The target is a LolA-related protein from Caldimonas.

Target sequence: MRFVRTACLLMALSSMAGSSLAWSVTELQHLLLAQPKRAIPFEEVRESPWLVTPRISRGTLHTSARGLEKRTIEPRSETWRLLDDRLEWSSSDGQPVRRVLYADAPAIAALAIALRRTVMGELKALQGDFHIEVEGNASLWNARLRPRHPDVARSLDLIELQGSQSRLQVIIVHERSGERSTIRLQY

Starting nanobody, numbered sequentially along the chain: QVQLAETGGGLVQPGGARTLSCAASESISKLSYMGWYRQAPGKPRELVAEIDKNGNIVYGDSLKGRFTISRDNAANTVNLQMNNLAPEDTALYYCNAFRIGLLEGAEYWGQGTQVTVSS

The two are predicted to dock like this:
């Protein structure tokens, strides 16, 4: 009785482990590589422990040869450019351009790289910097990215990704400060 | 959400000097950039000087050499030392700050302080 039950549990665990491995970072990357390479409208809600009401903004995400651009148009115009070695910010008239070198800001760097890689479907490249847990299936998937490096984890708690098929739909950024940004992509 | 308060404006004789000070309602160590802009009557607002949290400084094209920006973390202020003032320096001087967060950029402006150089 005990040996038969133990053998059944081990066989079931082996079967479940095989099924779990089929839904890995590799499988999700395969789906995300099919994402559209065009401007994607977004709505962002930023919540903070010290704000009475959430901040809402709207804009578009653009992929380009240089990287990922987050162009906000409401409530005011601004552009975030997530480049290879830096993040650039500019206002509505494009000047002045303000820069943050990734070498100078580990948490901003990790987030910018994670967003750019994720939108470009390059999740496996993030496994060195993040613990990545993938759940669900092709029709409804979730990924949680936890920073490995203490310098990053001091500011960035967790990045959650949610989507369906090749469509990244929701990005949730949890900061150690208690602030949270929810970006909904509106295909 | 960040409040900026300028002080140090007023009337100045030509050739004179003046220091403007900008106090912030939160620690300036958390602000990515702080600086000074000015607007003369009938002219667009222009950059005077800007300092980032690492101490890198940019001056407006026509102002380099006469004006010095500095950060005082203990006083929680950013200061603009203006030397050899001339009537063309007459303007409303605004403190500006910028915070770069993880996914957010926010820009803040003070109400401005008037500097008037007598002709």
């Amino acid at each position: 009785m005990r040996f038969v039950r133990t053998a059944c549990l081990l066989m079931a665990l082996s079967s479940m482990a095989g099924s779990s491995l089929a839904w890995s970072v590799t499988e999700l990357q395969h789906l995300l590589l099919a994402q559209p390479k065009r401007a994607i409208p977004f709505e962002e809600v930023r919540e903070s422990p010290w704000l009475v009401t959430p901040r809402i903004s709207r804009g578009t995400l653009h992929t380009s040869a240089r990287g990922l651009e987050k162009r906000t148009i409401e409530p005011r115009s601004e552009t975030w450019r997530l480049l290879d070695d830096r993040l650039e910010w500019s206002s509505s008239d494009g000047q002045p351009v303000r820069r943050v070198l990734y070498a100078d800001a580990p948490a901003i760097a990790a987030l910018a790289i994670a967003l750019r890689r994720t939108v470009m479907g390059e999740l496996k490249a993030l496994q060195g910097d993040f613990h990545i847990e993938v759940e669900g299936n092709a029709s409804l998937w979730n990924a949680r990215l936890r920073p490995r490096h203490p310098d990053v984890a001091r500011s960035l708690d967790l990045i959650e990704l949610q989507g369906s098929q090749s469509r990244l739909q929701v990005i949730i950024v949890h900061e150690r400060s208690g602030e949270r940004s929810t970006i909904r992509l509106q295909y | 959400q960040v409040q900026l308060a300028e002080t140090g404006g007023g009337l100045v004789q030509p050739g004179g000097a003046r220091t403007l000070s900008c106090a912030a309602s939160e620690s300036i160590s958390k602000l990515s950039y702080m600086g000074w802009y000015r607007q003369a009557p009938g002219k667009p607002r222009e950059l005077v000087a800007e300092i980032d949290k690492n101490g890198n400084i940019v001056y407006g094209d026509s102002l380099k050499g006469r004006f010095t920006i500095s950060r005082d973390n203990a006083a929680n202020t950013v200061n603009l030392q203006m030397n050899n003032l001339a009537p063309e320096d007459t303007a409303l001087y605004y403190c500006n700050a910028f915070r770069i967060g993880l996914l957010e950029g926010a820009e803040y402006w003070g109400q401005g302080t008037q500097v008037t150089v007598s002709s």

All structures and effects on binding below were a model's predictions, presumably reasonable but never measured.

## Variant 1

Mutating binder Phe98 to Val and Ile100 to Val left predicted binding about unchanged, and the starting design remained the reference. Position 98 still lay against target Trp89 and Arg98. Position 100 kept target Val100 but lost Trp80 and Ile108, a loss perhaps offset by new contacts from binder Glu107 to target Trp89 and Ser91.

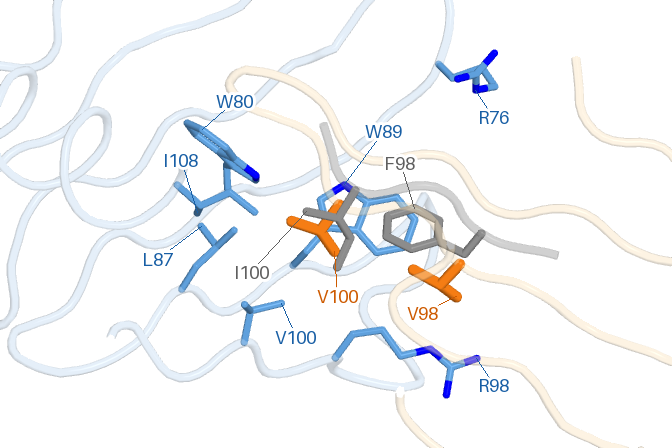
Phe98 to Val and Ile100 to Val, with old side chains gray, new ones orange, and target residues including Trp80, Trp89 and Arg98 blue. Throughout, dashed lines are the polar contacts of just the one model drawn; only those that persist from model to model count as bonds in the text.

## Variant 2

With Leu102 to Glu and Gly105 to Asn, the nanobody scored below the reference. Leu102 had rested against target Ala107, Ile108, Leu111 and Glu175, while Gly105 had grazed target Glu78, Trp80 and Trp89. The variant could not be placed reliably. A carboxylate probably suited leucine's largely nonpolar site badly, although either mutation could have been responsible.

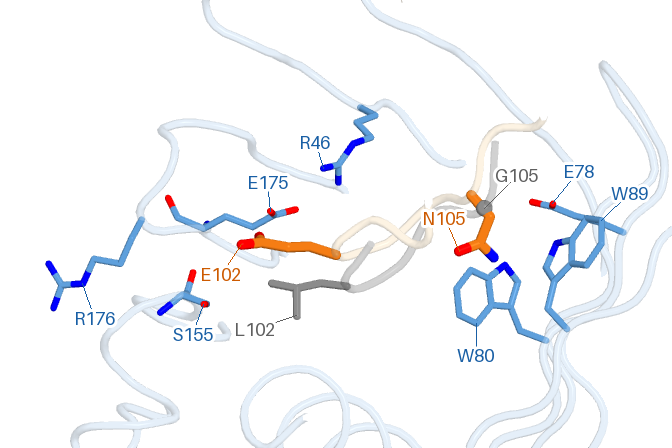
Leu102 to Glu and Gly105 to Asn, overlaid on the reference pose near target Trp80, Trp89 and Glu175.

## Variant 3

Leu102 to Val with Leu103 to His gave a poorer predicted binder. Binder Leu103 had contacted target Leu111, Leu115, Val173 and Ile183. The new binding geometry was uncertain, but shortening one leucine and making the other polar plausibly weakened hydrophobic packing.

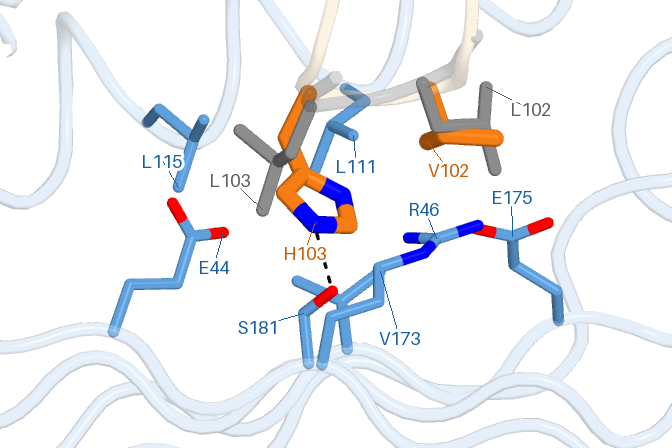
Leu102 to Val and Leu103 to His near target Leu111, Leu115 and Val173.

## Variant 4

Binder Glu104 to Lys scored level with the reference and was not kept. Both side chains leaned on target Arg46, but lysine exchanged salt bridges to target Arg46 and Arg55 for bridges to Glu175 and Glu179. Relief of repulsion near Glu179 may have been offset by binder Leu103 losing target Ile183.

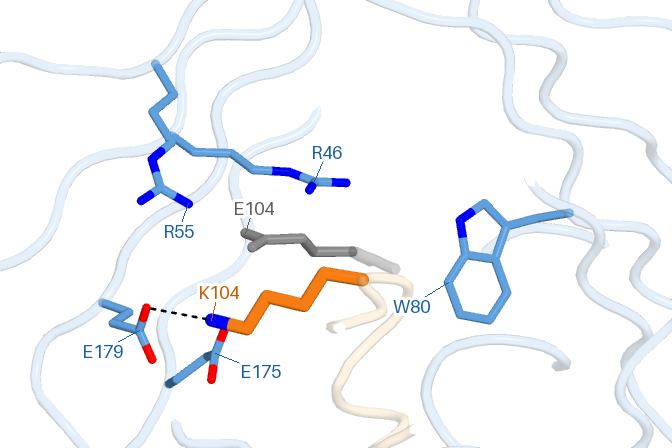
Glu104 to Lys among target Arg46, Arg55, Glu175 and Glu179.

## Variant 5

Glu104 to Gly with Gly105 to Pro made little difference in silico, so the reference stood. Glycine gave up the salt bridges to target Arg46 and Arg55, while proline settled against target Trp80 and Trp89. Binder Asn96 and Glu107 also lost polar contacts with target Arg98. Gains and losses apparently balanced.

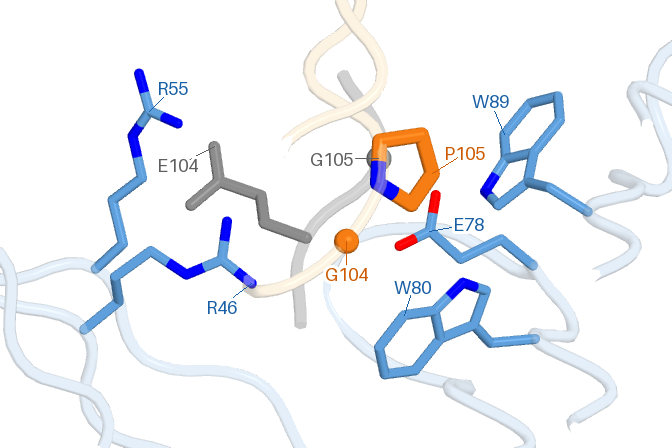
Glu104 to Gly and Gly105 to Pro near target Arg46, Trp80 and Trp89.

## Variant 6

A nanobody carrying Glu50 to Thr and Leu102 to Asp underperformed in silico. No dependable pose emerged. Removing Glu50's salt bridge to target Arg98 and putting a charge in leucine's nonpolar site were both plausible causes.

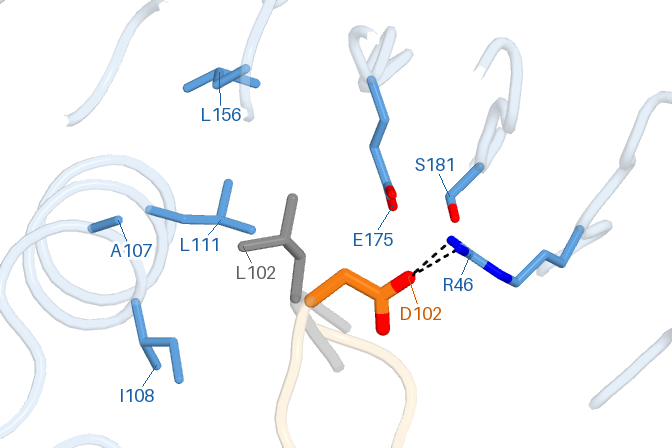
Leu102 to Asp near target Ala107, Ile108, Leu111 and Glu175.

## Variant 7

Binder Glu107 to Gln was predicted to boost binding greatly, and this variant became the reference. Salt bridges to target Arg76 and Arg98 gave way to a hydrogen bond with target Gln95. Binder Leu47 gained target Pro96, while binder Leu103 lost target Ile183. These contacts did not readily explain so large a gain, though a neutral amide generally costs less to withdraw from water than a carboxylate.

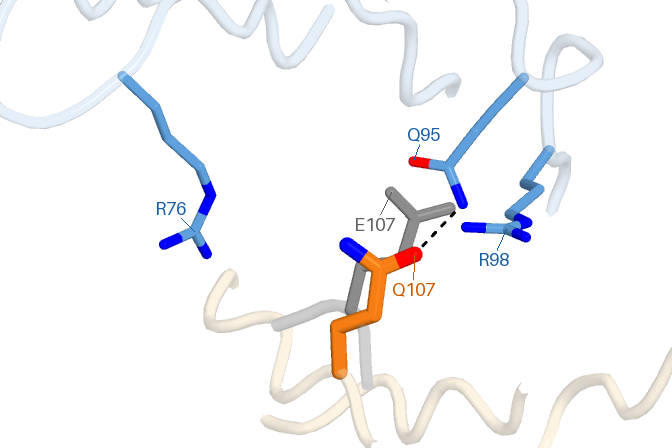
Glu107 to Gln with target Arg76, Gln95 and Arg98.

## Variant 8

Together, Phe98 to Asn and Gly101 to Ile were predicted to destabilize the complex severely. Binder Phe98 had lain against target Trp89 and Arg98, and Gly101 had just brushed target Ile108. The variant's placement was unreliable, so lost aromatic packing and a crowded loop remained only possible explanations.

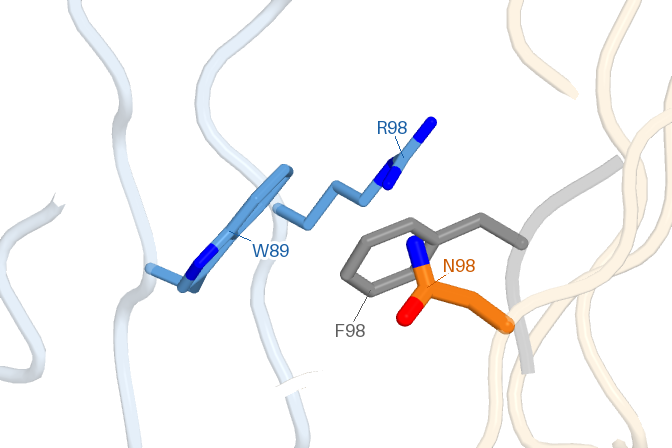
Phe98 to Asn beside target Trp89 and Arg98.

## Variant 9

Binder Glu50 to Leu was neutral in silico and was not carried forward. Packing against target Pro96 and Arg98 replaced the salt bridge, and binder Tyr37 gained a hydrogen bond to that arginine. The charge at position 50 thus appeared replaceable.

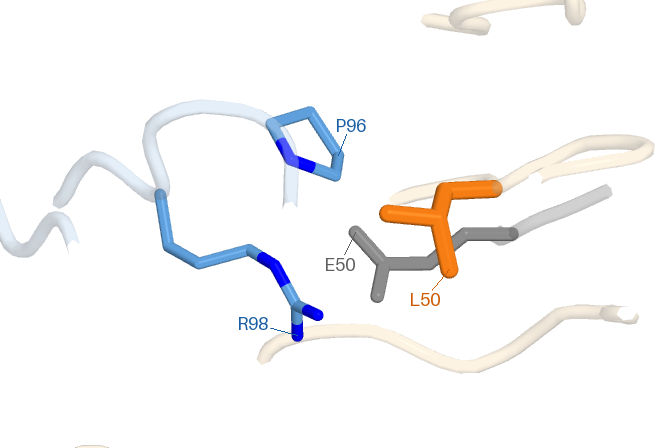
Glu50 to Leu beside target Pro96 and Arg98.

## Variant 10

Glu104 to Lys, now in a binder containing Gln107, scored above the reference and was retained. Lysine again traded salt bridges with target Arg46 and Arg55 for ones with Glu175 and Glu179. This time the backbone of binder Leu103 also gained a hydrogen bond to target Arg46, and its contact with target Ile183 was already gone. Either difference might explain why the same mutation had been neutral in variant 4.

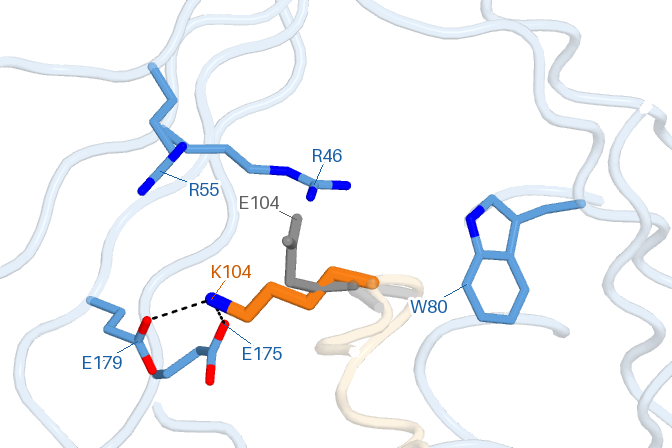
Glu104 to Lys with target Arg46, Arg55, Glu175 and Glu179.

## Variant 11

Phe98 to Val with Ile100 to Asp produced a much poorer predicted binder. It had no trustworthy pose. Binder Ile100 had touched target Trp80 and Val100, and since Val98 was tolerated in variant 1, a charge in this hydrophobic patch was the likelier cause.

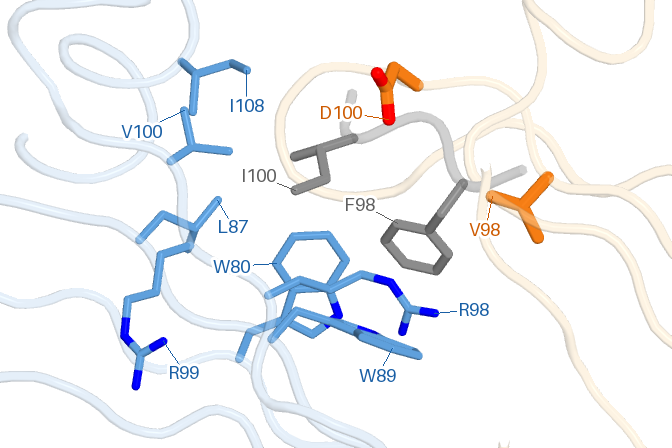
Phe98 to Val and Ile100 to Asp near target Trp80, Trp89 and Val100.

## Variant 12

The combination of Asn54 to His and Ile100 to Phe outperformed the reference in silico and replaced it. Histidine preserved a hydrogen bond to target Asp104. Phenylalanine kept target Trp80 and Val100 and extended to Leu87, Trp89, Arg98 and Arg99, while binder Gln107 gained a hydrogen bond to target Arg98. The larger ring probably filled the patch better, although this variant did not separate the mutations.

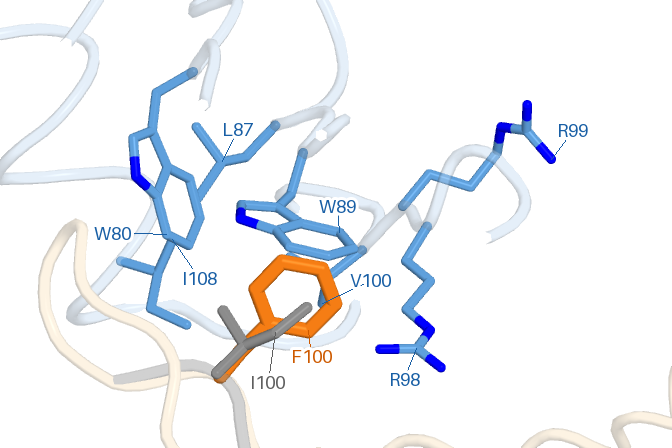
Ile100 to Phe among target Trp80, Leu87, Trp89 and Val100.

## Variant 13

Tyr33 to Ile with Gly101 to Tyr was predicted to diminish binding sharply. Isoleucine stayed against target Arg98 but lacked Tyr33's hydrogen bond to the backbone of target Arg99. Binder Tyr101 only skimmed the surface around target Glu175, and neighboring binder Leu102 shifted its contacts. Either mutation could have caused the decline.

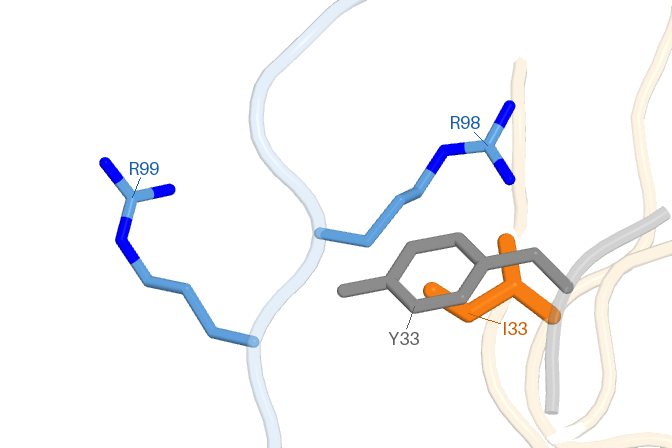
Tyr33 to Ile beside target Arg98 and Arg99.

## Variant 14

Binder Tyr33 to Arg scored far below the reference. The hydrogen bond to the backbone of target Arg99 disappeared, a positive charge now sat against target Arg98, and binder Phe100 lost target Trp89. Tyrosine seemed suited here because it could pack and hydrogen-bond without adding charge.

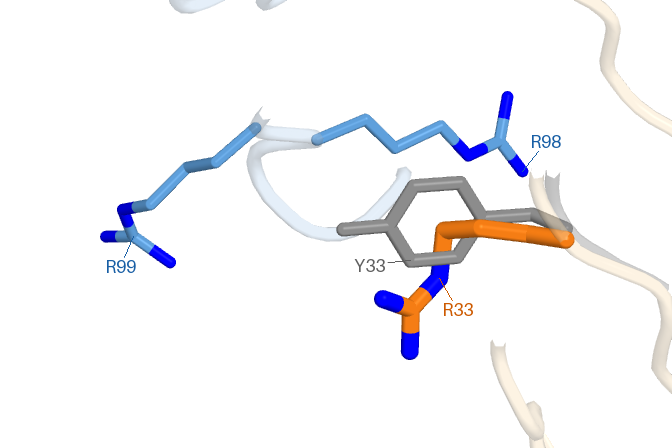
Tyr33 to Arg beside target Arg98 and Arg99.

## Variant 15

Changing binder Phe100 to Leu was predicted to destabilize the complex substantially. Leucine touched target Trp80, Val100 and Ile108, but no longer Leu87, Trp89, Arg98 or Arg99. This single mutation suggested that the site rewarded the ring's breadth as well as its hydrophobicity.

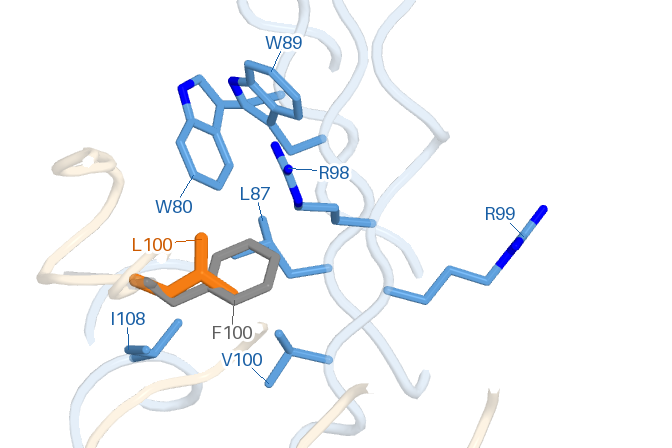
Phe100 to Leu among target Trp80, Leu87, Trp89 and Ile108.

## Variant 16

Binder Ser32 to Asn scored about the same as the reference and was not adopted. Serine had made no consistent contact and asparagine scarcely reached target Val100, as expected of a peripheral position.

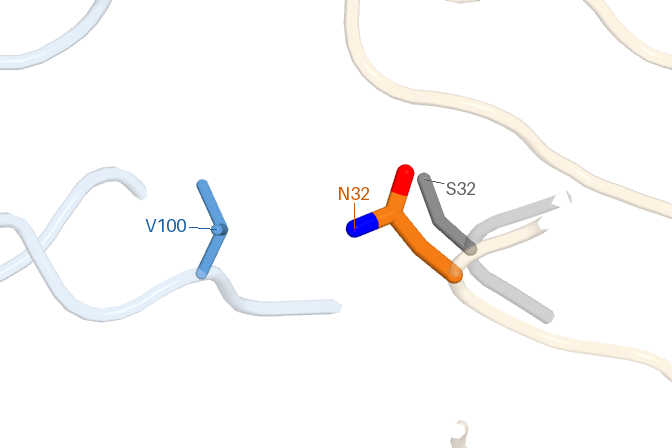
Ser32 to Asn near target Val100.

## Variant 17

With Phe98 to Val and Phe100 to Val, the nanobody underperformed badly in silico. Both valines touched target Trp89, and position 100 kept target Trp80, but neither reached target Arg98, which also lost its hydrogen bonds from binder Asn96 and Gln107. The same valines had been neutral in variant 1, perhaps because that reference had no Phe100 to lose.

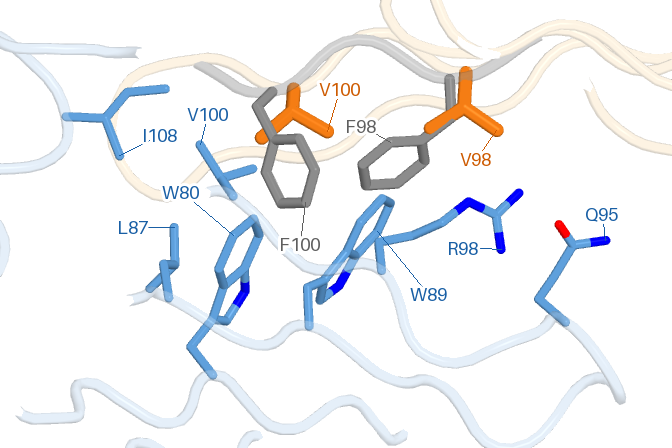
Phe98 to Val and Phe100 to Val near target Trp80, Trp89 and Arg98.

## Variant 18

Tyr33 to Arg with Phe98 to Ile yielded a far poorer predicted binder. Arginine kept the hydrogen bond to the backbone of target Arg99 but no longer lay against Arg98, and isoleucine lost target Trp89. Packing at target Gln95 and Pro96 also fell away. Preserving that hydrogen bond was apparently not enough.

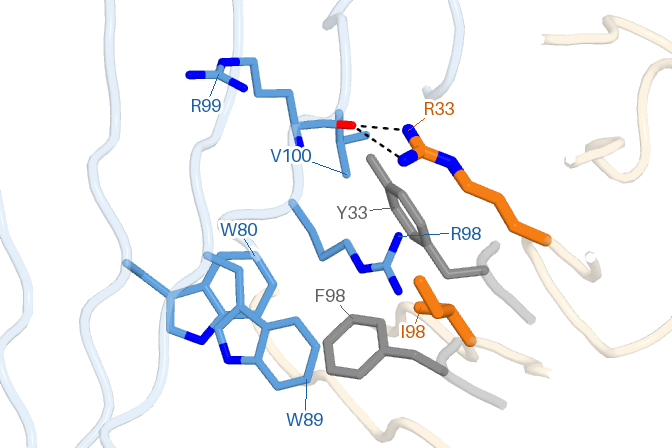
Tyr33 to Arg and Phe98 to Ile near target Trp89, Arg98 and Arg99.

## The resulting design

Variant 12 was the best overall, carrying Asn54 to His, Ile100 to Phe, Glu104 to Lys and Glu107 to Gln. It scored far above the starting nanobody, with a confidently modelled interface.

Final sequence: QVQLAETGGGLVQPGGARTLSCAASESISKLSYMGWYRQAPGKPRELVAEIDKHGNIVYGDSLKGRFTISRDNAANTVNLQMNNLAPEDTALYYCNAFRFGLLKGAQYWGQGTQVTVSS

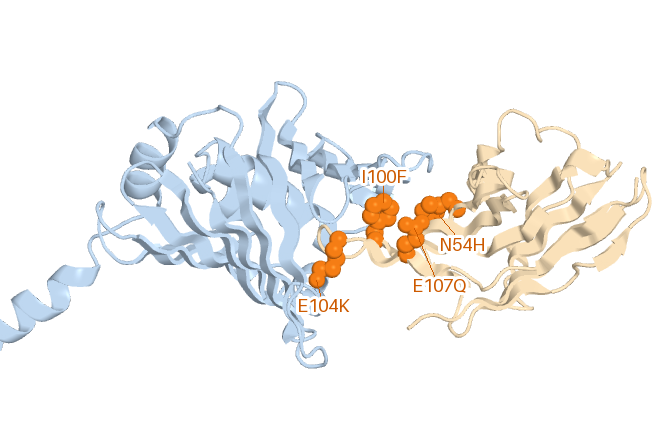
The final complex, with the target pale blue, the binder pale orange and the mutated side chains as orange spheres.

The predictions favored aromatic side chains against the target's strands: binder Phe100 across target Trp80, Leu87 and Trp89, and binder Tyr33 at target Arg98 and Arg99. Binder Phe98 adjoined them, and binder Leu102 and Leu103 covered largely nonpolar surface, although none of these three was mutated alone. Among polar positions, the predictions preferred neutral glutamine at 107, near target Gln95 and Arg98, and, with that in place, lysine at 104, facing target Glu175 and Glu179. Binder positions 32, 50 and 54 each tolerated a substitution.

The predictions argued against replacing binder Tyr33 or shrinking Phe100 and, on the weaker evidence of paired mutations, against acidic residues at 100 or 102, polar ones at 98 or 103, and bulky ones at 101.